Q: The target is rabbit interleukin-4: RRGDIILPEVIKTLNILTERKTPCTKLMIADALAVPKNTTEREAVCRAATALRQFYLHHKVSWCFKEHGELGDLRLLRGLDRNLCSMAKLSNCPGKEARQTTLEDFLDRLKTAMQEKYSKRQS

The starting minibinder is: ITAQDVKDAAKASGLSKDAQDALLRRGRRVMRQKGRELTEDDALPVLLDVDVDNPQFGVSDKQLYDIVKRLQ

Computed backbone of the complex, before any changes:
């Protein structure tokens, strides 16, 4: 698909999520962005999407968002998952035993990576 | 939870007919793929997928919450 609109949408979503200071962003997610140097960008993006999917499908996570009235954040996480999968052209790249980090840290690092990718496409 | 249940909850929450039909179609597809009816954990992704794929439906966070509550 024309990827020109997907990457800006991903960055927009990440800006919104990283600006929110909610208790649920302290929950742990697989640190899928801590990949070996020889990992392709496509695989890295796909692993990030898979980690997000596993995160928000986890019962304790969805309960947190429901109890704090933050289902809008689940919408954004699902949209992010979908857009990352579209960019990678892959839908399932499990990294089984990735170290864990907070969702807040994961999203910050993902945002930086996507901003760098967008900058390279514009140059 | 059936795809019809998801559609009925969406109707009761004030979603458009197009949104209701999209939820019915997506819910049926997921039921076929899983070979079973939907759990609550299955239904939430169906709702989110239709909402994310169709921004023109204008689903609000309140509507989304209401649908989830009706499906409990």
């Amino acid at each position: 698909r024309r990827g020109d609109i997907i990457l800006p949408e991903v960055i927009k979503t990440l800006n919104i999520l990283t600006e929110r200071k909610t208790p649920c962003t302290k929950l742990m997610i697989a640190d899928a962005l801590a990949v070996p140097k020889n990992t392709t960008e496509r695989e890295a993006v796909c692993r990030a999407a898979t980690a997000l999917r596993q995160f928000y499908l986890h019962h304790k996570v969805s309960w947190c968002f429901k109890e704090h009235g933050e289902l809008g954040d689940l919408r954004l996480l699902r949209g992010l998952d979908r857009n990352l999968c579209s960019m990678a052209k892959l839908s399932n790249c499990p990294g089984k035993e990735a170290r864990q980090t907070t969702l807040e840290d994961f999203l910050d690092r993902l945002k930086t990576a996507m901003q760098e990718k967008y900058s390279k496409r514009q140059s | 939870i059936t795809a019809q249940d998801v559609k009925d909850a969406a109707k009761a929450s004030g979603l458009s007919k197009d949104a209701q039909d999209a939820l019915l179609r997506r819910g049926r597809r997921v039921m076929r793929q899983k070979g079973r009816e939907l759990t609550e954990d299955d239904a939430l992704p169906v709702l989110l997928d239709v909402d994310v794929d169709n921004p023109q439906f204008g689903v609000s966070d309140k509507q989304l919450y209401d649908i989830v509550k009706r499906l409990q």

A: All the structures and binding effects discussed here come from computational prediction, not from laboratory measurement.

Q: What does D to Q at position 51, in the binder's third helix, do?

A: It underperforms the start in silico. Neither version docks reliably, so contacts cannot explain the difference.

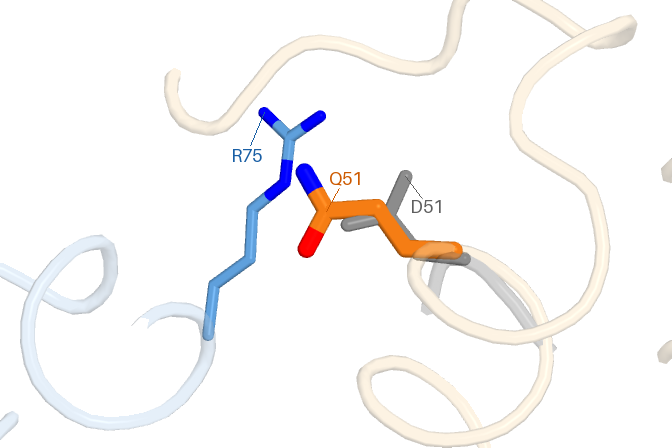
D to Q at position 51 near target R75, with the old binder overlaid on the new pose, the old side chain gray, the new orange and the target's residues blue. Each close-up shows one of several predicted models, with close polar atoms joined by dashes; the text counts only contacts that most of the models share.

Q: And D to Y at position 49, in the same helix?

A: The replacement is computed to be neutral. The binder's placement remains uncertain, and the start stays the working design.

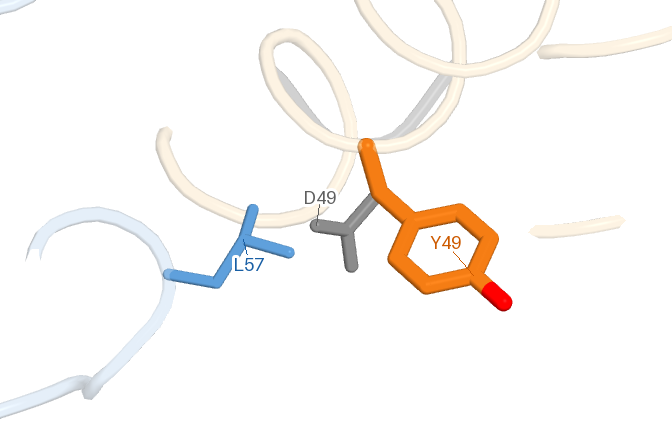
D to Y at position 49 near target L57, with the old binder overlaid on the new pose.

Q: What about V to H at position 52, a turn further along?

A: It performs about the same in silico and is not kept. There is still no dependable interface to interpret.

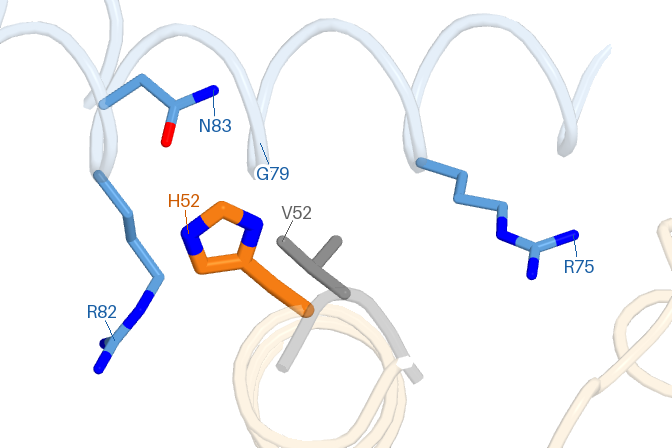
V to H at position 52, with target R75, G79, R82 and N83.

Q: Suppose A to K at position 12, P to F at position 45 and D to L at position 51 come together?

A: This candidate outperforms the start by a wide margin in silico and becomes the working design. A defined pose appears, with the third helix setting F45 against target Y56 and L57, and L51 against target R75. Binder K12, in the first helix, makes no consistent contact. The added nonpolar surface plausibly helps, and removing proline may steady the helix, but no replacement can be credited alone.

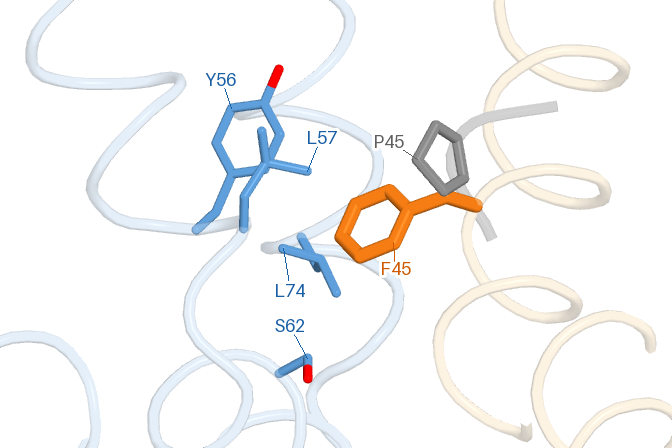
P to F at position 45, with target Y56, L57, S62 and L74.

Q: How does Q to Y at position 72, the binder's tail, fare?

A: It is computed to be unfavorable. Glutamine only grazes target K66, whereas tyrosine lies against it and forms a hydrogen bond. However, the salt bridges from binder E40 to target K66 and binder D49 to target R82 disappear, which may outweigh the gains.

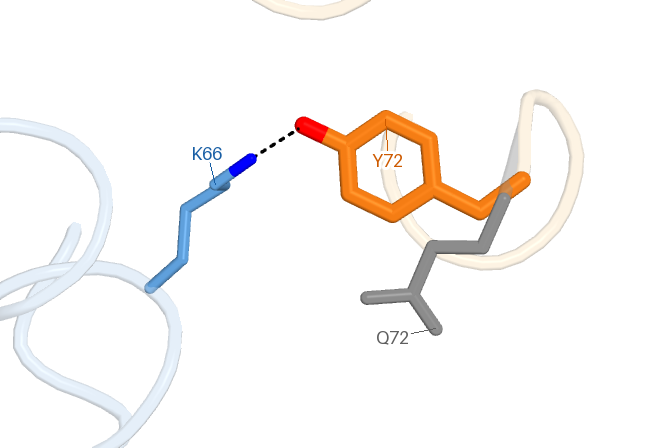
Q to Y at position 72, with target K66.

Q: What about D to W at position 53, in the third helix?

A: The computed effect is negligible, and D53 stays. Its salt bridge to target R82 gives way to packing by binder W53 and V52, while binder D49 also loses its bridge to that arginine. Packing may roughly compensate for the charge pairing.

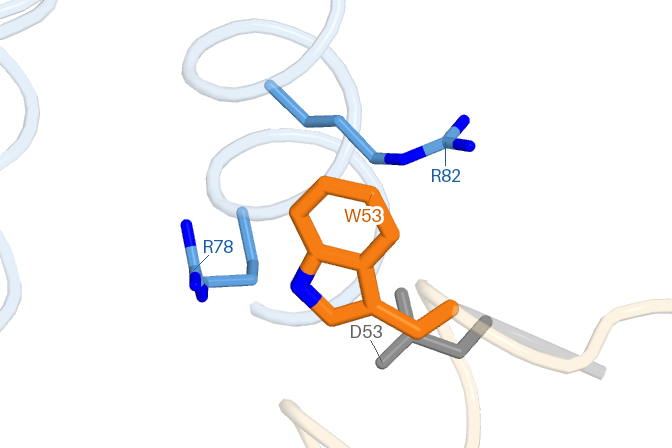
D to W at position 53, with target R78 and R82.

Q: And F to D at position 45, D to E at position 53 and V to F at position 68?

A: Together they underperform in silico. Binder E53 still pairs with target R82, and F68, in the fourth helix, still meets target K66 and L71. Binder D45 abandons target Y56 and L57 for a salt bridge with R78. Uncovering that hydrophobic patch is a likely cost, though it is not isolated here.

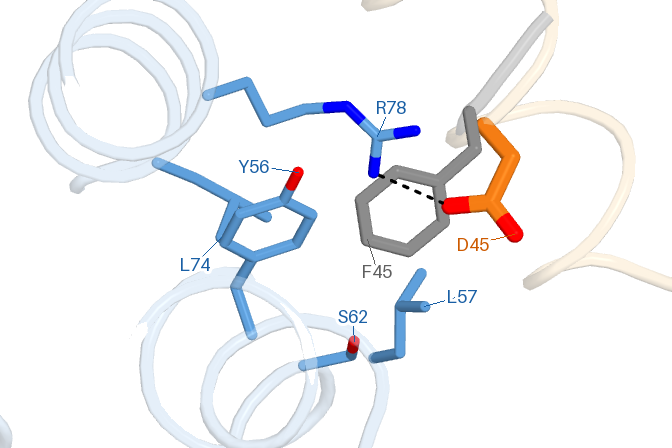
F to D at position 45, with target Y56, L57 and R78.

Q: What happens with L to N at position 64, in the fourth helix?

A: It is computed to be strongly unfavorable. Leucine rests against target L71 and R75, and with asparagine the binder has no reliable placement. A short polar amide probably cannot supply the nonpolar contact needed here.

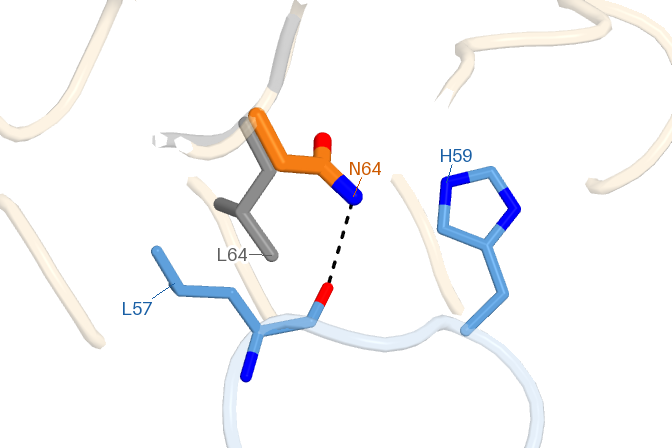
L to N at position 64 near target L57 and H59, with the old binder overlaid on the new pose.

Q: How about Q to W at position 72?

A: This underperforms the working design in silico. Tryptophan, like glutamine, only brushes target K66, so the contacts leave the loss unexplained.

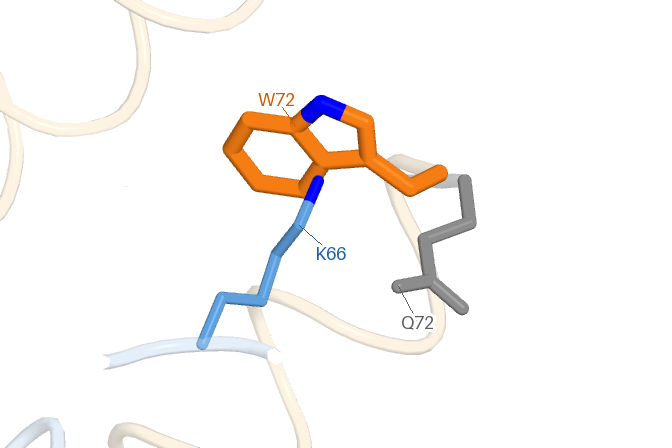
Q to W at position 72, with target K66.

Q: And L to Y at position 44, in the third helix?

A: In silico it underperforms severely. Leucine nestles against target L71 and L74, while tyrosine leaves the docking uncertain. Its larger ring and hydroxyl may fit poorly among those leucines.

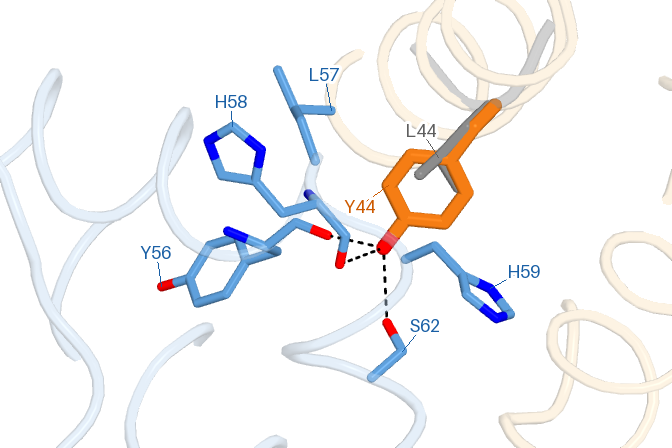
L to Y at position 44 near target Y56, L57 and H59, with the old binder overlaid on the new pose.

Q: What does E to Q at position 40, earlier in that helix, do?

A: It is computed to be neutral, so E40 remains. The salt bridge to target K66 fades to a glancing contact, and binder D49 loses its bridge to target R82. Neither pairing appears essential.

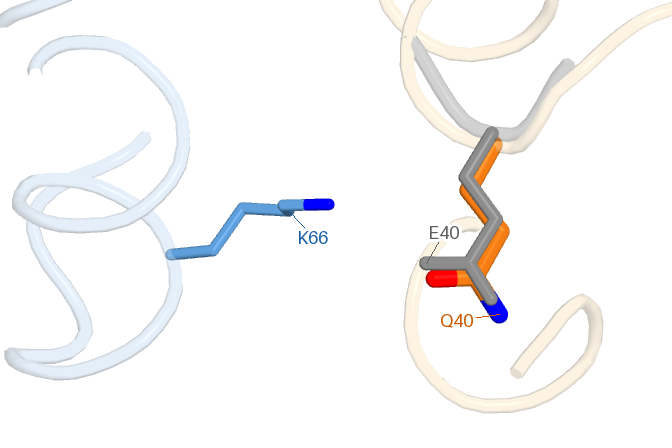
E to Q at position 40, with target K66.

Q: What about F to W at position 45, D to Q at position 49 and V to W at position 52?

A: The combination is computed to be highly unfavorable. Beforehand, binder F45 covers target Y56 and L57, binder D49 pairs with target R78 and R82, and binder V52 sits against target R78 and G79. Afterward, no trustworthy pose remains. Excess bulk, lost charge or both could be responsible.

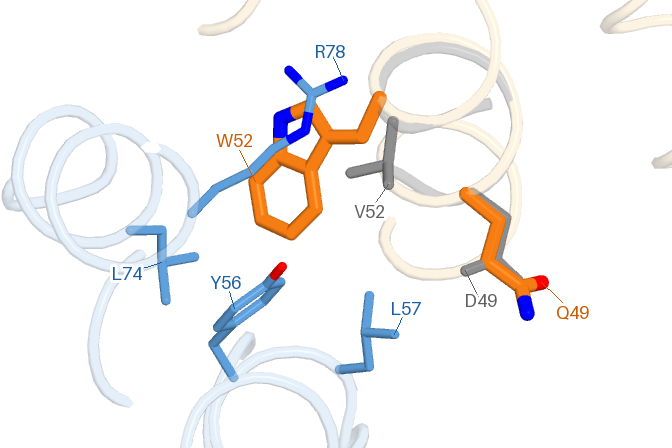
V to W at position 52 and D to Q at position 49 near target Y56, L57, L74 and R78, with the old binder overlaid on the new pose.

Q: And D to T at position 41, F to M at position 45 and D to Y at position 49?

A: This candidate greatly underperforms in silico. Binder T41, in the third helix, preserves the hydrogen bonds to target H59 and S62, and M45 still reaches target Y56 and L57. Binder Y49 leans on target Y56 and R78 but gives up aspartate's salt bridges. The missing charge is a reasonable suspect, although contacts elsewhere shift too.

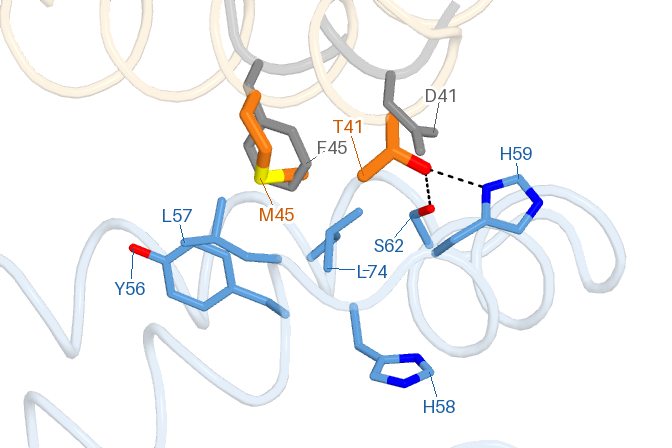
D to T at position 41 and F to M at position 45, with target Y56, L57, H59 and S62.

Q: How do D to T at position 41, F to V at position 45 and L to D at position 51 fare?

A: They are computed to be unfavorable together. Threonine again keeps the hydrogen bonds, but the smaller valine touches target L57 without reaching Y56. Binder D51 trades packing against target R75 for a salt bridge, which may not repay the reduced nonpolar coverage.

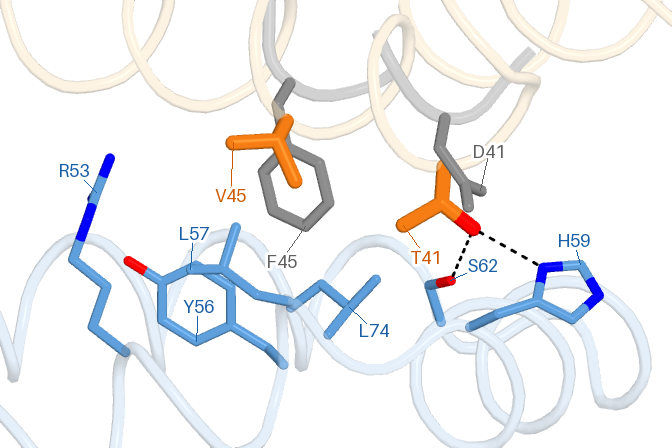
D to T at position 41 and F to V at position 45, with target Y56, L57, H59 and S62.

Q: What about D to N at position 61, in the fourth helix?

A: It outperforms the working design in silico and is carried forward. A salt bridge to target R75 becomes a hydrogen bond. The contacts alone do not explain the gain, though a neutral amide may be easier than a charged group to draw out of water.

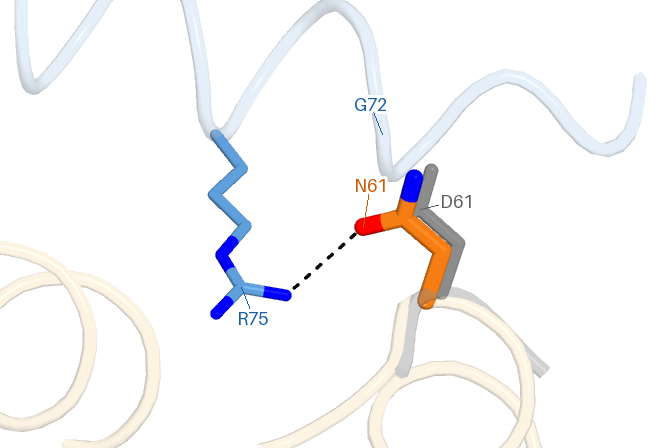
D to N at position 61, with target G72 and R75.

Q: And D to N at position 8, N to D at position 61 and Y to N at position 65?

A: This candidate roughly ties in silico and is not adopted. Position 8, in the first helix, has no lasting target contact either way. Binder D61 regains its bridge to target R75, while N65, in the fourth helix, keeps tyrosine's contact with target L71 but not G69. The other replacements may offset the reversal at position 61.

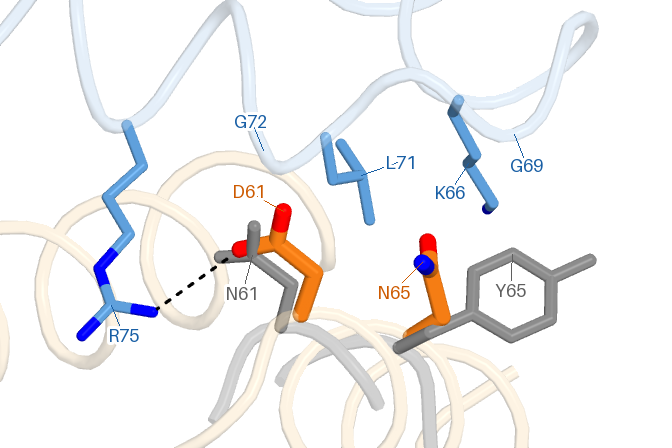
Y to N at position 65 and N to D at position 61, with target G69, L71 and R75.

Q: What happens with F to T at position 45, L to D at position 51 and Y to N at position 65?

A: The set is computed to be very unfavorable. Binder F45 contacts target Y56, L57, S62 and L74 in the working design, whereas threonine merely skims R78. Binder D51 again swaps packing for a bridge to target R75, and N65 retains contact with target G69 and L71. Lost hydrophobic packing along the third helix seems the likeliest cause.

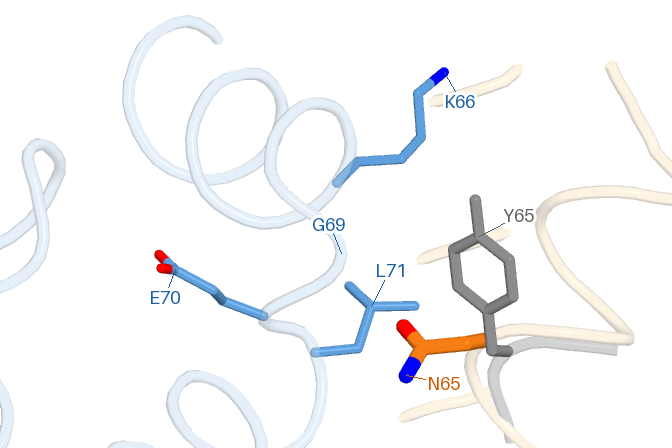
Y to N at position 65, with target K66, G69, E70 and L71.

Q: How about D to F at position 49 alone?

A: It underperforms sharply in silico. Aspartate pairs with target R78, and with phenylalanine the binder no longer docks convincingly. This suggests the charge matters once the pose is established, which also fits tyrosine making no difference in the poorly docked start.

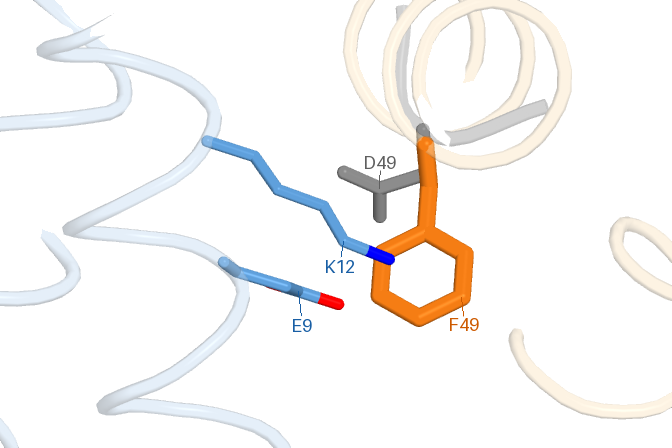
D to F at position 49 near target E9 and K12, with the old binder overlaid on the new pose.

Q: And Y to Q at position 65?

A: It is computed to be slightly favorable and joins the working design. Glutamine keeps tyrosine's contacts with target G69 and L71 and adds a hydrogen bond to the G69 backbone, while binder N61 settles against target G72. The flexible amide may suit this target loop a little better.

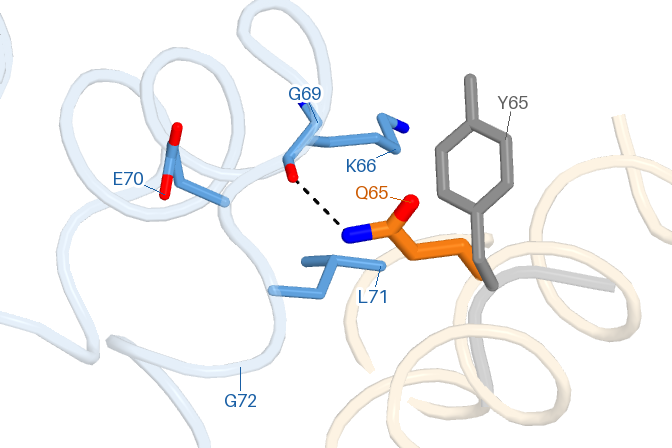
Y to Q at position 65, with target G69, L71 and G72.

Q: Which design comes out best overall?

A: The working design, which far outperforms the start in silico. It carries A to K at position 12, P to F at position 45, D to L at position 51, D to N at position 61 and Y to Q at position 65.

Its sequence is: ITAQDVKDAAKKSGLSKDAQDALLRRGRRVMRQKGRELTEDDALFVLLDVLVDNPQFGVSNKQLQDIVKRLQ

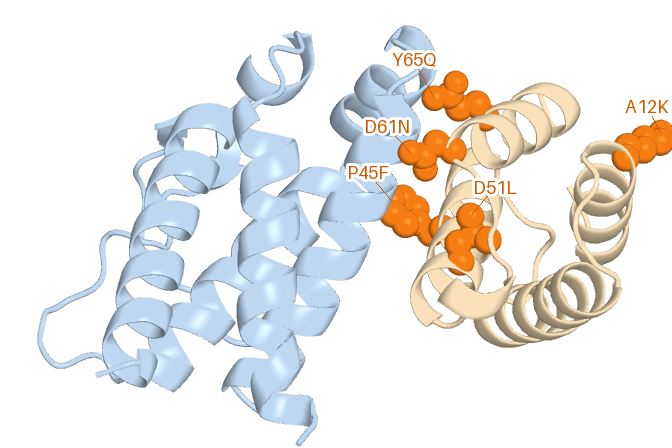
The final complex, with the target pale blue, the binder pale orange and side chains that differ from the start as orange spheres.

Q: What does this target want from a binder?

A: The predictions favor a hydrophobic center on the binder's third and fourth helices. Leucines at 44, 48, 51 and 64 cover target L71, L74 and R75, with valines at 52 and 68 alongside. Phenylalanine at 45 covers target Y56 and L57, although its support, like that for L51, comes only from combined replacements.

Around that center, they favor aspartate at 49 facing target R78 and R82, a hydrogen-bonding side chain at 41 for target H59 and S62, asparagine at 61 for target R75 and, mildly, glutamine at 65 for the backbone of target G69. The charges at binder positions 40 and 53 appear replaceable.

They disfavor tyrosine at 44, asparagine at 64, removing the charge at 49, aromatic residues at 72, and combinations that trade the nonpolar packing at 45 or 51 for salt bridges.